# Reading a minibinder interface on a bacterial acylphosphatase

The target is an acylphosphatase from bacteria; the sequence shown may be one domain of it.

Target sequence: MPTRFEVSGLVQGVGYRYYVYRQAARLGVCGYVRNQPDGSVEVVAEGTPDALRELEDLLRRGPAHAQVIRVVRCPIEAVSVGADFRIEV

Starting minibinder: QNFLLSDEVLREIVAEIPPSPQIRPFKEMMKDSGYLKIFKEIYEKVKDFKGSGKIYDLLKEQAEKRGLGELMFDFVQDVILIALKRAQ

Predicted structure:
Amino acid sequence: MPTRFEVSGLVQGVGYRYYVYRQAARLGVCGYVRNQPDGSVEVVAEGTPDALRELEDLLRRGPAHAQVIRVVRCPIEAVSVGADFRIEV
Amino acid sequence: QNFLLSDEVLREIVAEIPPSPQIRPFKEMMKDSGYLKIFKEIYEKVKDFKGSGKIYDLLKEQAEKRGLGELMFDFVQDVILIALKRAQ
């Protein structure tokens, strides 16, 4: 069952999506990351509970140029994420 | 085969990217034909890449090789990924 995270703050234009991709790839997490029109970043992720917990912690940290204000976890259903982790544009 | 990443197509793609204070300087730089050439070169290096999950690492490498800074990478990624979508 995939999990959706909504990340708010100064998180677009600062390398956040690539940072998320790198962490997801390292953790064996599948899904995607995408910029949203309201300035937030959406992350949809599927993996082991331990991997998802670690990913959430990393989302709250962010890369050096990001300022993460809030990470909200939202359960979702009926979303297929495939076998890799992608940056959606 | 049928898709060509021309100056005109690149300008269209750049116009699609929403402006923001972080992105605006990079959109202005793309008015320079030298930068258009650099982005076409990056596209040519990645357009046939088959390892979809690792394409982002290749994009970062190609941008760095051409002197594009870390802060510009989101912009490079957006332009090239949009171009790849149009080529499909």
């Amino acid at each position: 069952m995939p999990t959706r995270f909504e990340v708010s703050g100064l998180v677009q234009g600062v390398g956040y999506r690539y940072y998320v991709y790198r962490q997801a790839a390292r953790l064996g997490v599948c899904g995607y990351v995408r910029n949203q029109p309201d300035g937030s970043v959406e992350v949809v992720a599927e993996g082991t509970p331990d991997a998802l917990r670690e990913l959430e912690d990393l989302l709250r940290r962010g890369p050096a140029h990001a300022q993460v204000i809030r990470v909200v976890r939202c359960p979702i259903e009926a979303v297929s994420v495939g076998a890799d982790f992608r940056i959606e544009v | 085969q049928n898709f060509l990443l021309s100056d005109e197509v690149l300008r269209e793609i750049v116009a699609e990217i929403p402006p923001s204070p972080q992105i605006r300087p990079f959109k202005e730089m793309m008015k320079d034909s030298g930068y258009l050439k650099i982005f076409k070169e990056i596209y040519e290096k990645v357009k046939d890449f088959k390892g979809s999950g690792k394409i982002y690492d290749l994009l970062k490498e190609q941008a760095e090789k051409r002197g594009l800074g870390e802060l510009m990478f989101d912009f490079v990624q957006d332009v090239i990924l949009i171009a790849l979508k149009r080529a499909q």

The structures and binding effects described here are all computed from a structural model, not measured; they are likely, but unverified.

## 1. G53L/Y56S/F73V

The first variant changes two positions on the binder's fourth helix and one on its fifth. Gly53 gives a backbone hydrogen bond to the target's Tyr21. Tyr56 lies against the target's Tyr18, Tyr21, Arg86 and Ile87, and its side chain hydrogen-bonds to the backbone of Ile87. Phe73 sits against Tyr18.

Introduced into the starting design, G53L/Y56S/F73V is predicted to produce a loss in binding to the target. Leu53 keeps the backbone bond and adds contact with the target's Asp84, but Ser56 reaches only Tyr18 and Tyr21, and Val73 has no steady contact. The small Ser probably covers too little of the surface Tyr56 filled, though the three replacements are not separated. The starting design stays the best so far.

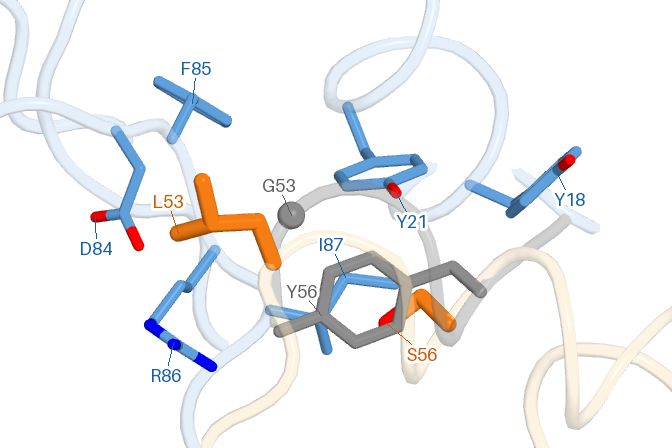
Close-up of G53L and Y56S, with the old side chains in gray, the new ones in orange and the target's Tyr18, Tyr21, Asp84, Phe85, Arg86 and Ile87 in blue. Here and below, any dashes link polar atoms that lie close in one sampled model; the text counts only contacts that most of the models share.

## 2. D74Q

Asp74, on the binder's fifth helix, rests against the target's Gly13, and its side chain hydrogen-bonds to the backbone of Gly13, Val14 and Gly15. The replacement is a single one, Asp to Gln.

After D74Q, the predicted affinity for the target is lower. Gln74 keeps all three hydrogen bonds and even adds contact with Gly15, so its own contacts don't explain the result. Elsewhere, the binder's Lys85 loses its hydrogen bond to the backbone of the target's Val89. One plausible factor is the loss of a negative charge close to the target's basic Arg17. Asp74 is retained.

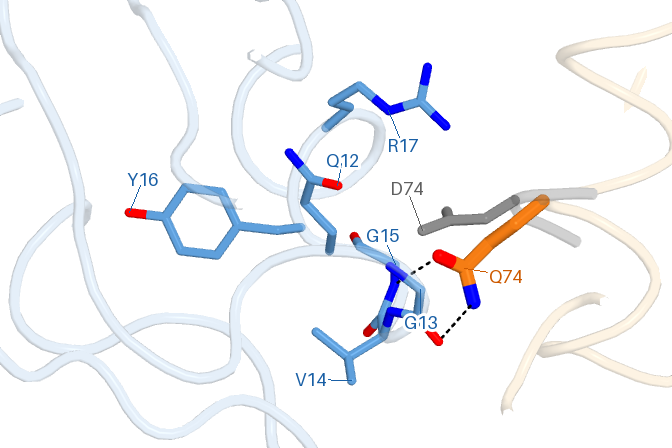
Close-up of D74Q, with the target's Gln12, Gly13, Val14, Gly15, Tyr16 and Arg17.

## 3. K60Q/E70D/D78L

Here the binder's Lys60, on the fourth helix, starts in contact with the target's Tyr18. On the fifth helix, Glu70 only grazes the target's His65, while Asp78 forms a salt bridge with Arg17.

Given K60Q/E70D/D78L, the variant is expected to fall far short of the starting design in binding the target. The model gives no dependable placement for the complex, so the new contacts cannot be described. Leu78 has no charge with which to pair with Arg17, which may contribute, but the replacements were made together and none can be singled out. The starting design is still the one to build on.

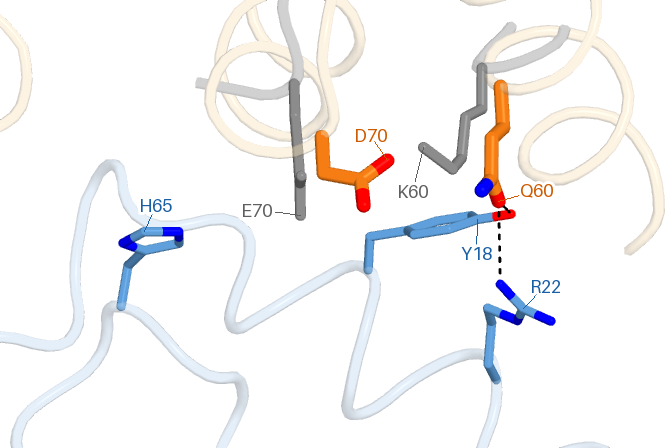
Close-up of K60Q and E70D, with the target's Tyr18, Arg22 and His65.

## 4. S52H/K54Y/L81Y

Ser52, in the loop before the binder's fourth helix, hydrogen-bonds to the target's Asp84. Lys54, at the start of that helix, makes only marginal contact with Tyr21. Leu81, on the fifth helix, sits against the target's Ile87 and Val89.

Introduced into the best design so far, S52H/K54Y/L81Y is predicted to produce a large loss in binding to the target. Again the modelled binding position is too uncertain to read new contacts from. Tyr81 puts a larger, partly polar side chain where Leu81 met two nonpolar residues, a possible but unisolated cause. None of the three is kept.

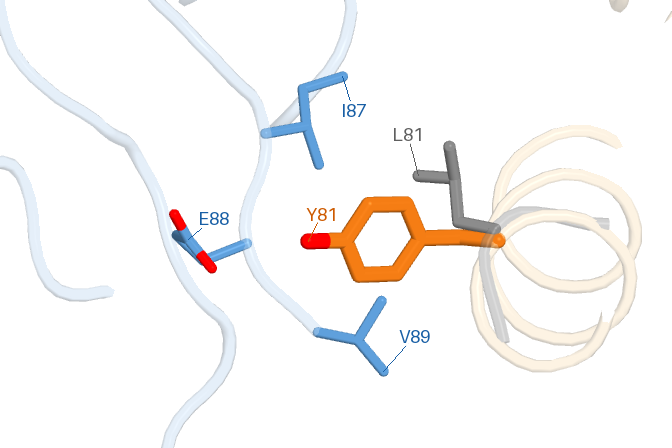
Close-up of L81Y, with the target's Ile87, Glu88 and Val89.

## 5. L81I

Position 81 now changes alone. Leu81 still begins in contact with the target's Ile87 and Val89, and the replacement is another nonpolar side chain of the same size.

After L81I, the predicted affinity for the target is lower. Ile81 keeps Val89 but loses Ile87. Nearby on the binder, Ile82 gives up its contact with Val89, and Lys85 its hydrogen bond to that residue's backbone. Because size and polarity hardly change, the shape of the side chain is the likely issue. Leu81 remains in the best design so far.

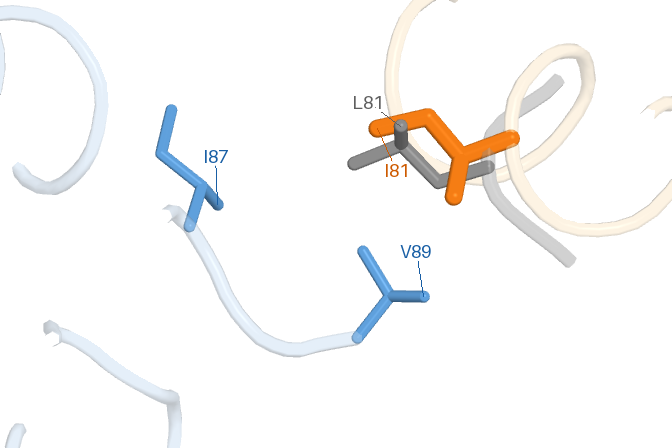
Close-up of L81I, with the target's Ile87 and Val89.

## 6. G53S/E70S/Q77Y

This variant returns to Gly53, with its backbone hydrogen bond to the target's Tyr21, and to Glu70, at the edge of His65. It also replaces Gln77, on the binder's fifth helix, which rests against the target's Ile87.

Given G53S/E70S/Q77Y, the variant is expected to fall short of the best design so far in binding the target. Ser53 keeps the backbone bond and meets Asp84; Tyr77 touches both Tyr18 and Ile87. Ser70, however, has no steady contact, and the binder's Phe73 loses Tyr18. The added contacts would suggest a different result, and the contact changes don't settle which replacement is responsible. The starting design is unchanged.

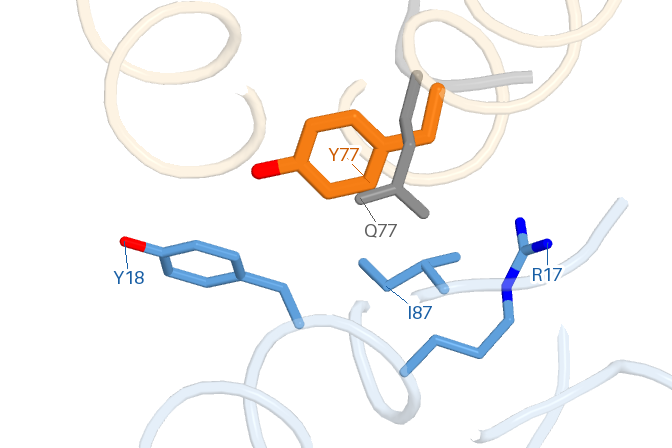
Close-up of Q77Y, with the target's Arg17, Tyr18 and Ile87.

## 7. L71A

Leu71, near the start of the binder's fifth helix, lies against the target's His65. This single replacement cuts it back to Ala.

Introduced into the best design so far, L71A is predicted to produce a loss in binding to the target. Ala71 no longer meets His65 and has only a trace of contact with Gly13. Asp74 gains contact with Gly15, while Lys85 loses its hydrogen bond to the backbone of Val89. The simplest inference is that Ala is too small to cover His65. Leu71 stays.

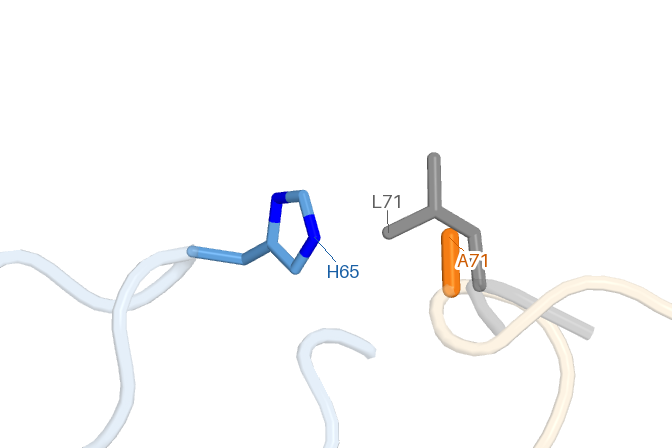
Close-up of L71A, with the target's His65.

## 8. Y56M/L71F/K85D

Three contact positions change together. Tyr56 spans the target's Tyr18, Tyr21, Arg86 and Ile87 and hydrogen-bonds to the Ile87 backbone; Leu71 covers His65; and Lys85, late in the fifth helix, uses its side chain to hydrogen-bond to the backbone of Val89.

After Y56M/L71F/K85D, the predicted affinity for the target is much lower. No trustworthy arrangement of the two proteins emerges, leaving the new contacts unknown. Met56 lacks the hydroxyl and aromatic ring of Tyr56, which may matter here, but the combination hides each replacement's share. All three original residues are kept.

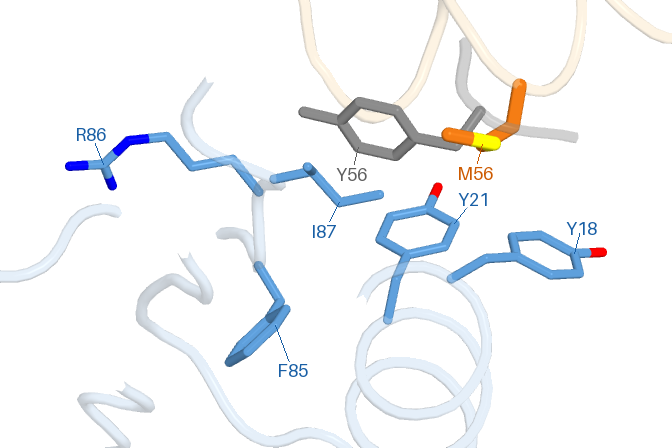
Close-up of Y56M, with the target's Tyr18, Tyr21, Phe85, Arg86 and Ile87.

## 9. Q77I

Gln77 is replaced alone, this time by Ile. The original side chain, midway along the binder's fifth helix, touches the target's Ile87.

Given Q77I, the variant is expected to surpass the best design so far in binding the target. Ile77 stays on Ile87, a nonpolar side chain now meeting another, which probably suits this spot better than a polar amide. Asp74 also shifts its contacts: it gains a salt bridge and a backbone hydrogen bond to Arg17 and touches Gly15, but loses its hydrogen bonds to the backbones of Val14 and Gly15. Q77I is carried forward.

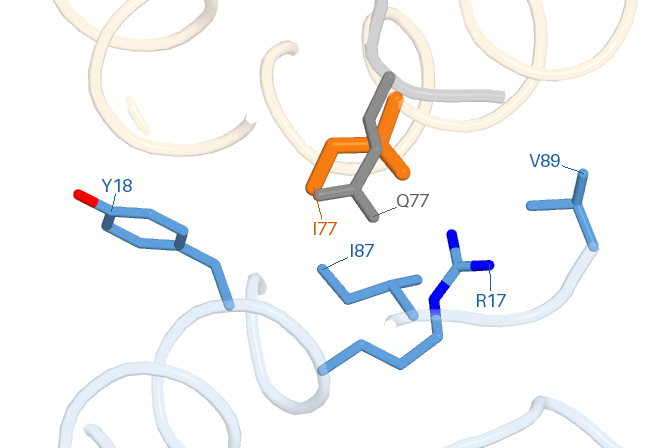
Close-up of Q77I, with the target's Arg17, Tyr18, Ile87 and Val89.

## 10. K50Y

Lys50 sits in the loop leading to the binder's fourth helix and has no steady contact with the target. It is replaced by Tyr, with Ile77 already in place.

Introduced into the best design so far, K50Y is predicted to produce no net change in binding to the target. Tyr50 finds no steady contact either, which fits the flat result. The one recorded difference is at the binder's Ser52, whose hydrogen bond to the target's Asp84 disappears without apparent cost. Lys50 is kept for now.

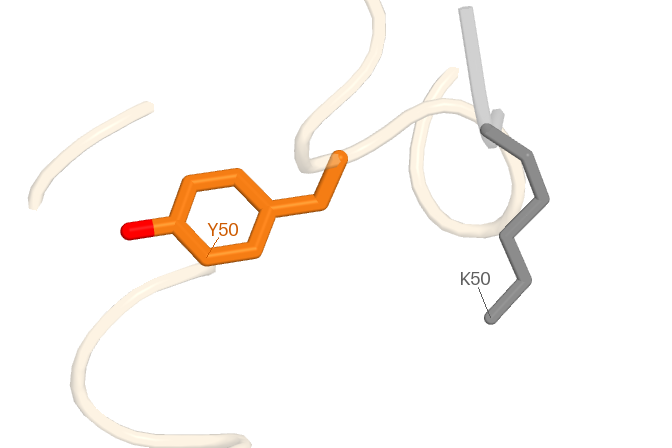
Close-up of K50Y, with the old binder laid onto the new pose and no target residue close enough to be drawn.

## 11. G53T/M72A/F73L

Gly53 again starts with its backbone hydrogen bond to the target's Tyr21, and Phe73 with its contact on Tyr18. Met72, beside Phe73 on the fifth helix, touches nothing on the target.

After G53T/M72A/F73L, the predicted affinity for the target is higher. Thr53 keeps the backbone bond and adds contact with Asp84 and Arg86; Leu73 holds Tyr18; Ala72 remains without contact. The binder's Gly51 gains a backbone hydrogen bond to Arg86, and Asp74 regains those to the backbones of Val14 and Gly15, while Ser52 loses Asp84 and Leu81 loses Ile87. Thr53's extra contact may help, but the gain belongs to the set. All three replacements join Q77I.

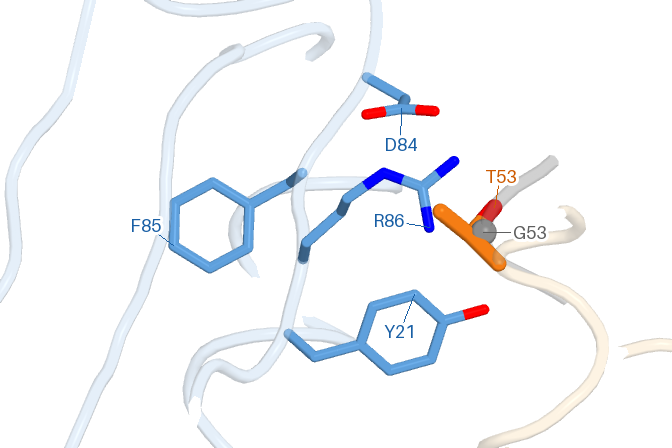
Close-up of G53T, with the target's Tyr21, Asp84, Phe85 and Arg86.

## 12. Y56M/K60I/D78S

The binder's Tyr56 and Lys60 share a face of the fourth helix, the first spanning Tyr18, Tyr21, Arg86 and Ile87 and the second touching Tyr18. Asp78, on the fifth helix, pairs with the target's Arg17 in a salt bridge.

Given Y56M/K60I/D78S, the variant is expected to fall far short of the best design so far in binding the target. The predicted complex is too unsettled to assign contacts to the new residues. Ser78 carries no charge to answer Arg17, one likely contributor among three. The best design so far is unaltered.

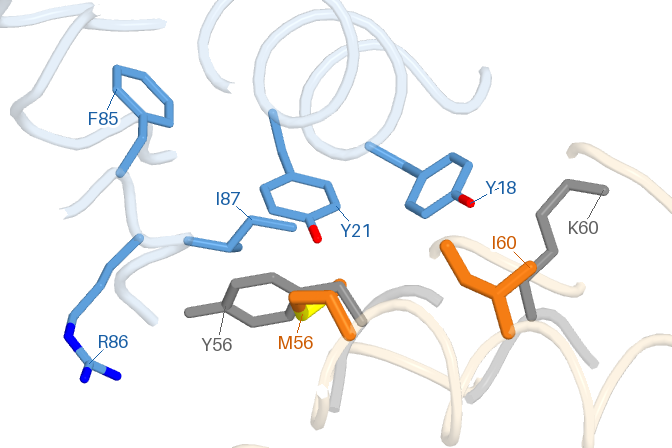
Close-up of Y56M and K60I, with the variant laid onto the earlier design's pose and the target's Tyr18, Tyr21, Phe85, Arg86 and Ile87 drawn.

## 13. Q22F/T53G/L71F

Gln22, in a loop of the binder, touches the target's Leu10 and Gly13. Thr53 meets Asp84 and Arg86 as well as making its backbone bond to Tyr21, and Leu71 covers His65. The variant enlarges the first and last and returns position 53 to Gly.

Introduced into the best design so far, Q22F/T53G/L71F is predicted to produce a loss in binding to the target. Phe22 trades Leu10 for Val14, and Phe71 keeps His65. Gly53 retains only its backbone bond, and Gly51 loses its own to Arg86, though Leu81 recovers Ile87. The missing side chain at 53 may contribute, but its share is not isolated. Gln22, Thr53 and Leu71 stay.

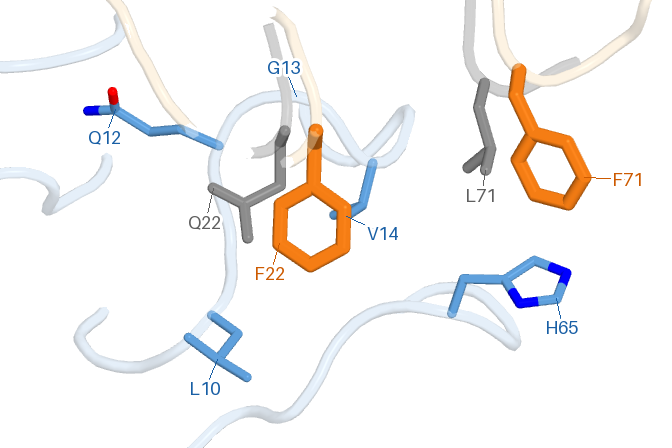
Close-up of Q22F and L71F, with the target's Leu10, Gln12, Gly13, Val14 and His65.

## 14. F49R/T53G/E70S

Thr53 is again returned to Gly, now alongside two other changes. Phe49, in the loop before the fourth helix, has no steady target contact. Glu70 by this stage both touches and hydrogen-bonds to the target's His65.

After F49R/T53G/E70S, the predicted affinity for the target is lower. Arg49 makes no steady contact, and Ser70 none either, so the link to His65 is gone. Gly53 keeps Tyr21 but gives up Asp84 and Arg86; Gly51 also loses its bond to Arg86, while Leu81 regains Ile87. Ser70 is probably too short to replace Glu70, though T53G may be just as important. The best design so far stands.

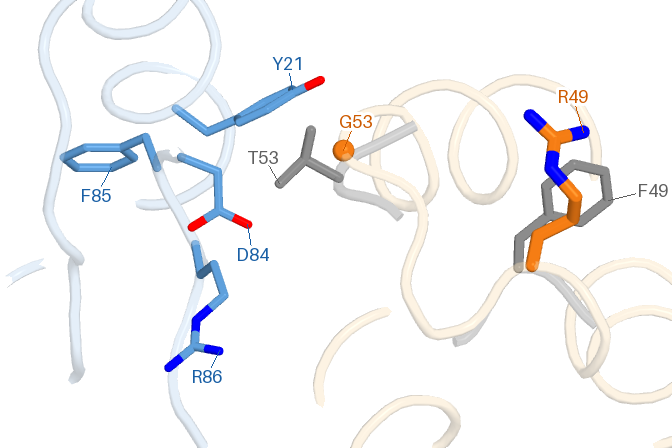
Close-up of F49R and T53G, with the target's Tyr21, Asp84, Phe85 and Arg86.

## 15. L84I

Leu84 lies toward the end of the binder's fifth helix, without steady contact with the target. Its replacement, Ile, is equally nonpolar and the same size.

Given L84I, the variant is expected to equal the best design so far in binding the target. Ile84 makes no steady contact either, and no other contact changes. A conservative replacement away from the target would reasonably have little effect. Leu84 is retained.

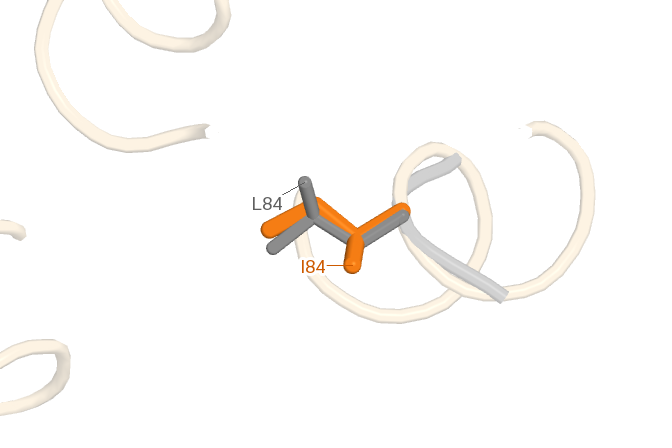
Close-up of L84I, with no target residue close enough to be drawn.

## 16. D57E/L71A/D74H

Asp57, on the binder's fourth helix, touches the target's Tyr21 and hydrogen-bonds to Tyr18 and Tyr21. Leu71 covers His65. Asp74 has a salt bridge and a backbone hydrogen bond to Arg17, besides its side-chain hydrogen bonds to the backbones of Gly13, Val14 and Gly15.

Introduced into the best design so far, D57E/L71A/D74H is predicted to produce a large loss in binding to the target. The model cannot place this binder reliably, so no new contacts can be given. His74 lacks the negative charge that Asp74 offers Arg17, a probable part of the loss, although the other replacements may add to it. None is adopted.

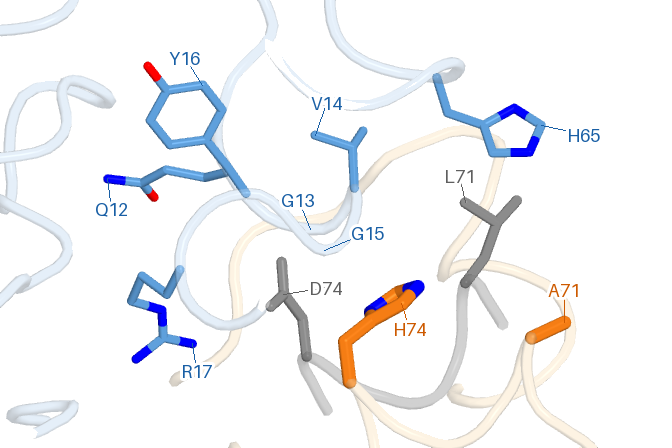
Close-up of L71A and D74H, with the target's Gln12, Gly13, Val14, Gly15, Tyr16, Arg17 and His65.

## 17. Q22N/D57W/E70L

Gln22 starts against the target's Leu10 and Gly13, Asp57 with its hydrogen bonds to Tyr18 and Tyr21, and Glu70 with its hydrogen bond to His65.

After Q22N/D57W/E70L, the predicted affinity for the target is much lower. Asn22 keeps Gly13 and hydrogen-bonds to the backbone of Gln12, but loses Leu10. Trp57 has only slight contact with Tyr18, and Leu70 leaves His65 for a faint touch on Gly15. Lys85 also loses the Val89 backbone. Trp and Leu cannot supply the acidic groups they replace, which probably matters, though the shares are unresolved. The previous residues remain.

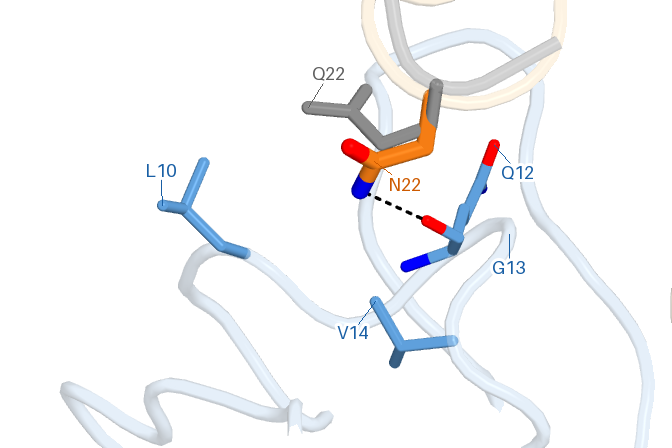
Close-up of Q22N, with the target's Leu10, Gln12, Gly13 and Val14.

## 18. L36Q/K50Y/G51K

Leu36, on the binder's third helix, and Lys50, in the loop, have no steady target contact. Gly51, next to Lys50, gives a backbone hydrogen bond to the target's Arg86.

Given L36Q/K50Y/G51K, the variant is expected to surpass the best design so far in binding the target. Tyr50 now makes a backbone hydrogen bond to Arg86, and Lys51 keeps the one Gly51 made. Gln36 remains without contact. Elsewhere on the binder, Ile23 meets Gly13, Leu81 regains Ile87 and Ile82 regains Val89. These added contacts are consistent with the gain, but don't show which replacement brings it about. All three are carried forward.

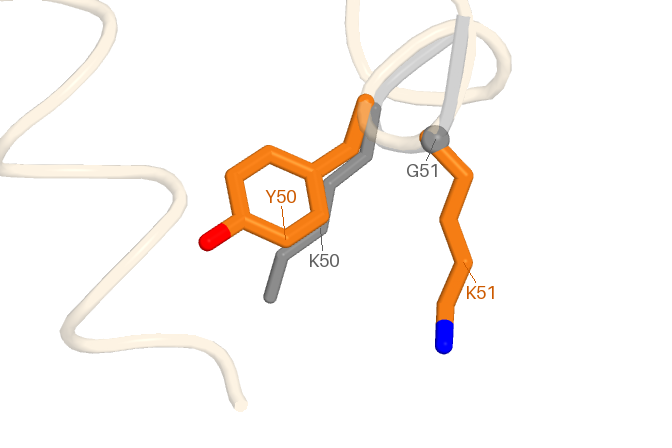
Close-up of K50Y and G51K, with no target residue close enough to be drawn.

## 19. Y56W/K60M/D74N

Tyr56 still spans Tyr18, Tyr21, Arg86 and Ile87, with its hydrogen bond to the Ile87 backbone, and Lys60 still touches Tyr18. Asp74 holds the backbone of Gly13 and forms both a salt bridge and a backbone hydrogen bond with Arg17.

Introduced into the best design so far, Y56W/K60M/D74N is predicted to produce a large loss in binding to the target. The computed pose is not firm enough to say where the new side chains go. Asn74 is close to Asp in size but uncharged, so losing the salt bridge with Arg17 is a likely contributor, not an isolated cause. All three replacements are set aside.

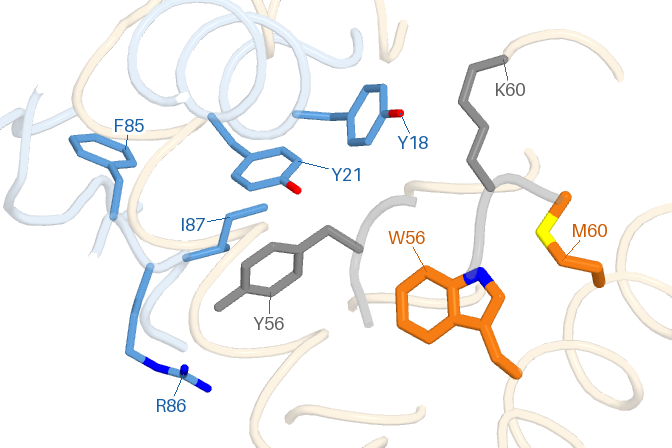
Close-up of Y56W and K60M, with the variant laid onto the earlier design's pose and the target's Tyr18, Tyr21, Phe85, Arg86 and Ile87 drawn.

## The overall best design

The best design overall is the variant from trial 18, which combines Q77I, G53T/M72A/F73L and L36Q/K50Y/G51K. Its predicted binding is far better than that of the starting design.

Final minibinder: QNFLLSDEVLREIVAEIPPSPQIRPFKEMMKDSGYQKIFKEIYEKVKDFYKSTKIYDLLKEQAEKRGLGELALDFVIDVILIALKRAQ

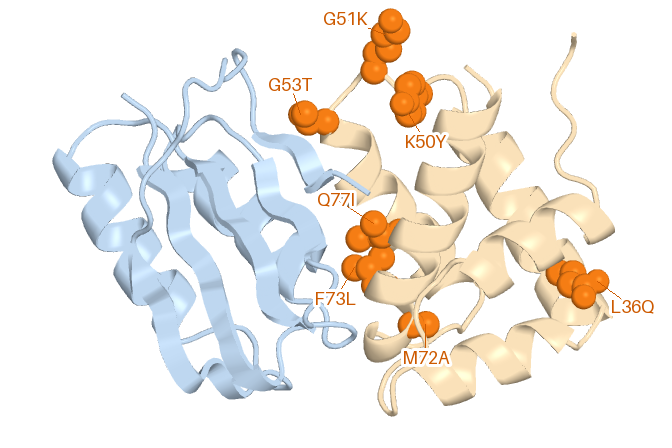
The whole final complex, with the target in pale blue, the binder in pale orange and the side chains that differ from the start as orange spheres.

## What this target wants from a binder

The predictions favor an acidic residue at binder position 74, facing the target's Arg17 and the Gly13 loop. Gln alone weakens predicted binding there, and His and Asn appear only in variants with large losses. Asp78 also pairs with Arg17, and Asp57 bonds to Tyr18 and Tyr21; keeping both is prudent, though their replacements were never tested alone.

Along the fifth helix, the target's Ile87 and Val89 favor nonpolar side chains of the right shape: Ile at 77 and Leu, rather than Ile, at 81. At 71, Leu covers His65 better than Ala does. Phe there appears only in losing combinations, so its own effect is unknown.

On the fourth helix, Tyr56 combines broad contact with a hydrogen bond to the Ile87 backbone. Ser, Met and Trp all accompany losses, but always with other changes. The same caution covers Lys60, Glu70, Gln22 and Lys85: each makes a contact worth preserving, without a test of its own. Thr53 looks favorable, since it arrives with a gain and both variants that remove it lose ground, yet it too never changes alone.

The loop at 50 and 51 can offer backbone hydrogen bonds to Arg86. K50Y alone changes nothing, so its value seems to depend on its surroundings. Above all, the predictions advise against removing the acidic partners of Arg17 or trimming the nonpolar contacts, and against assuming that an added contact means tighter binding.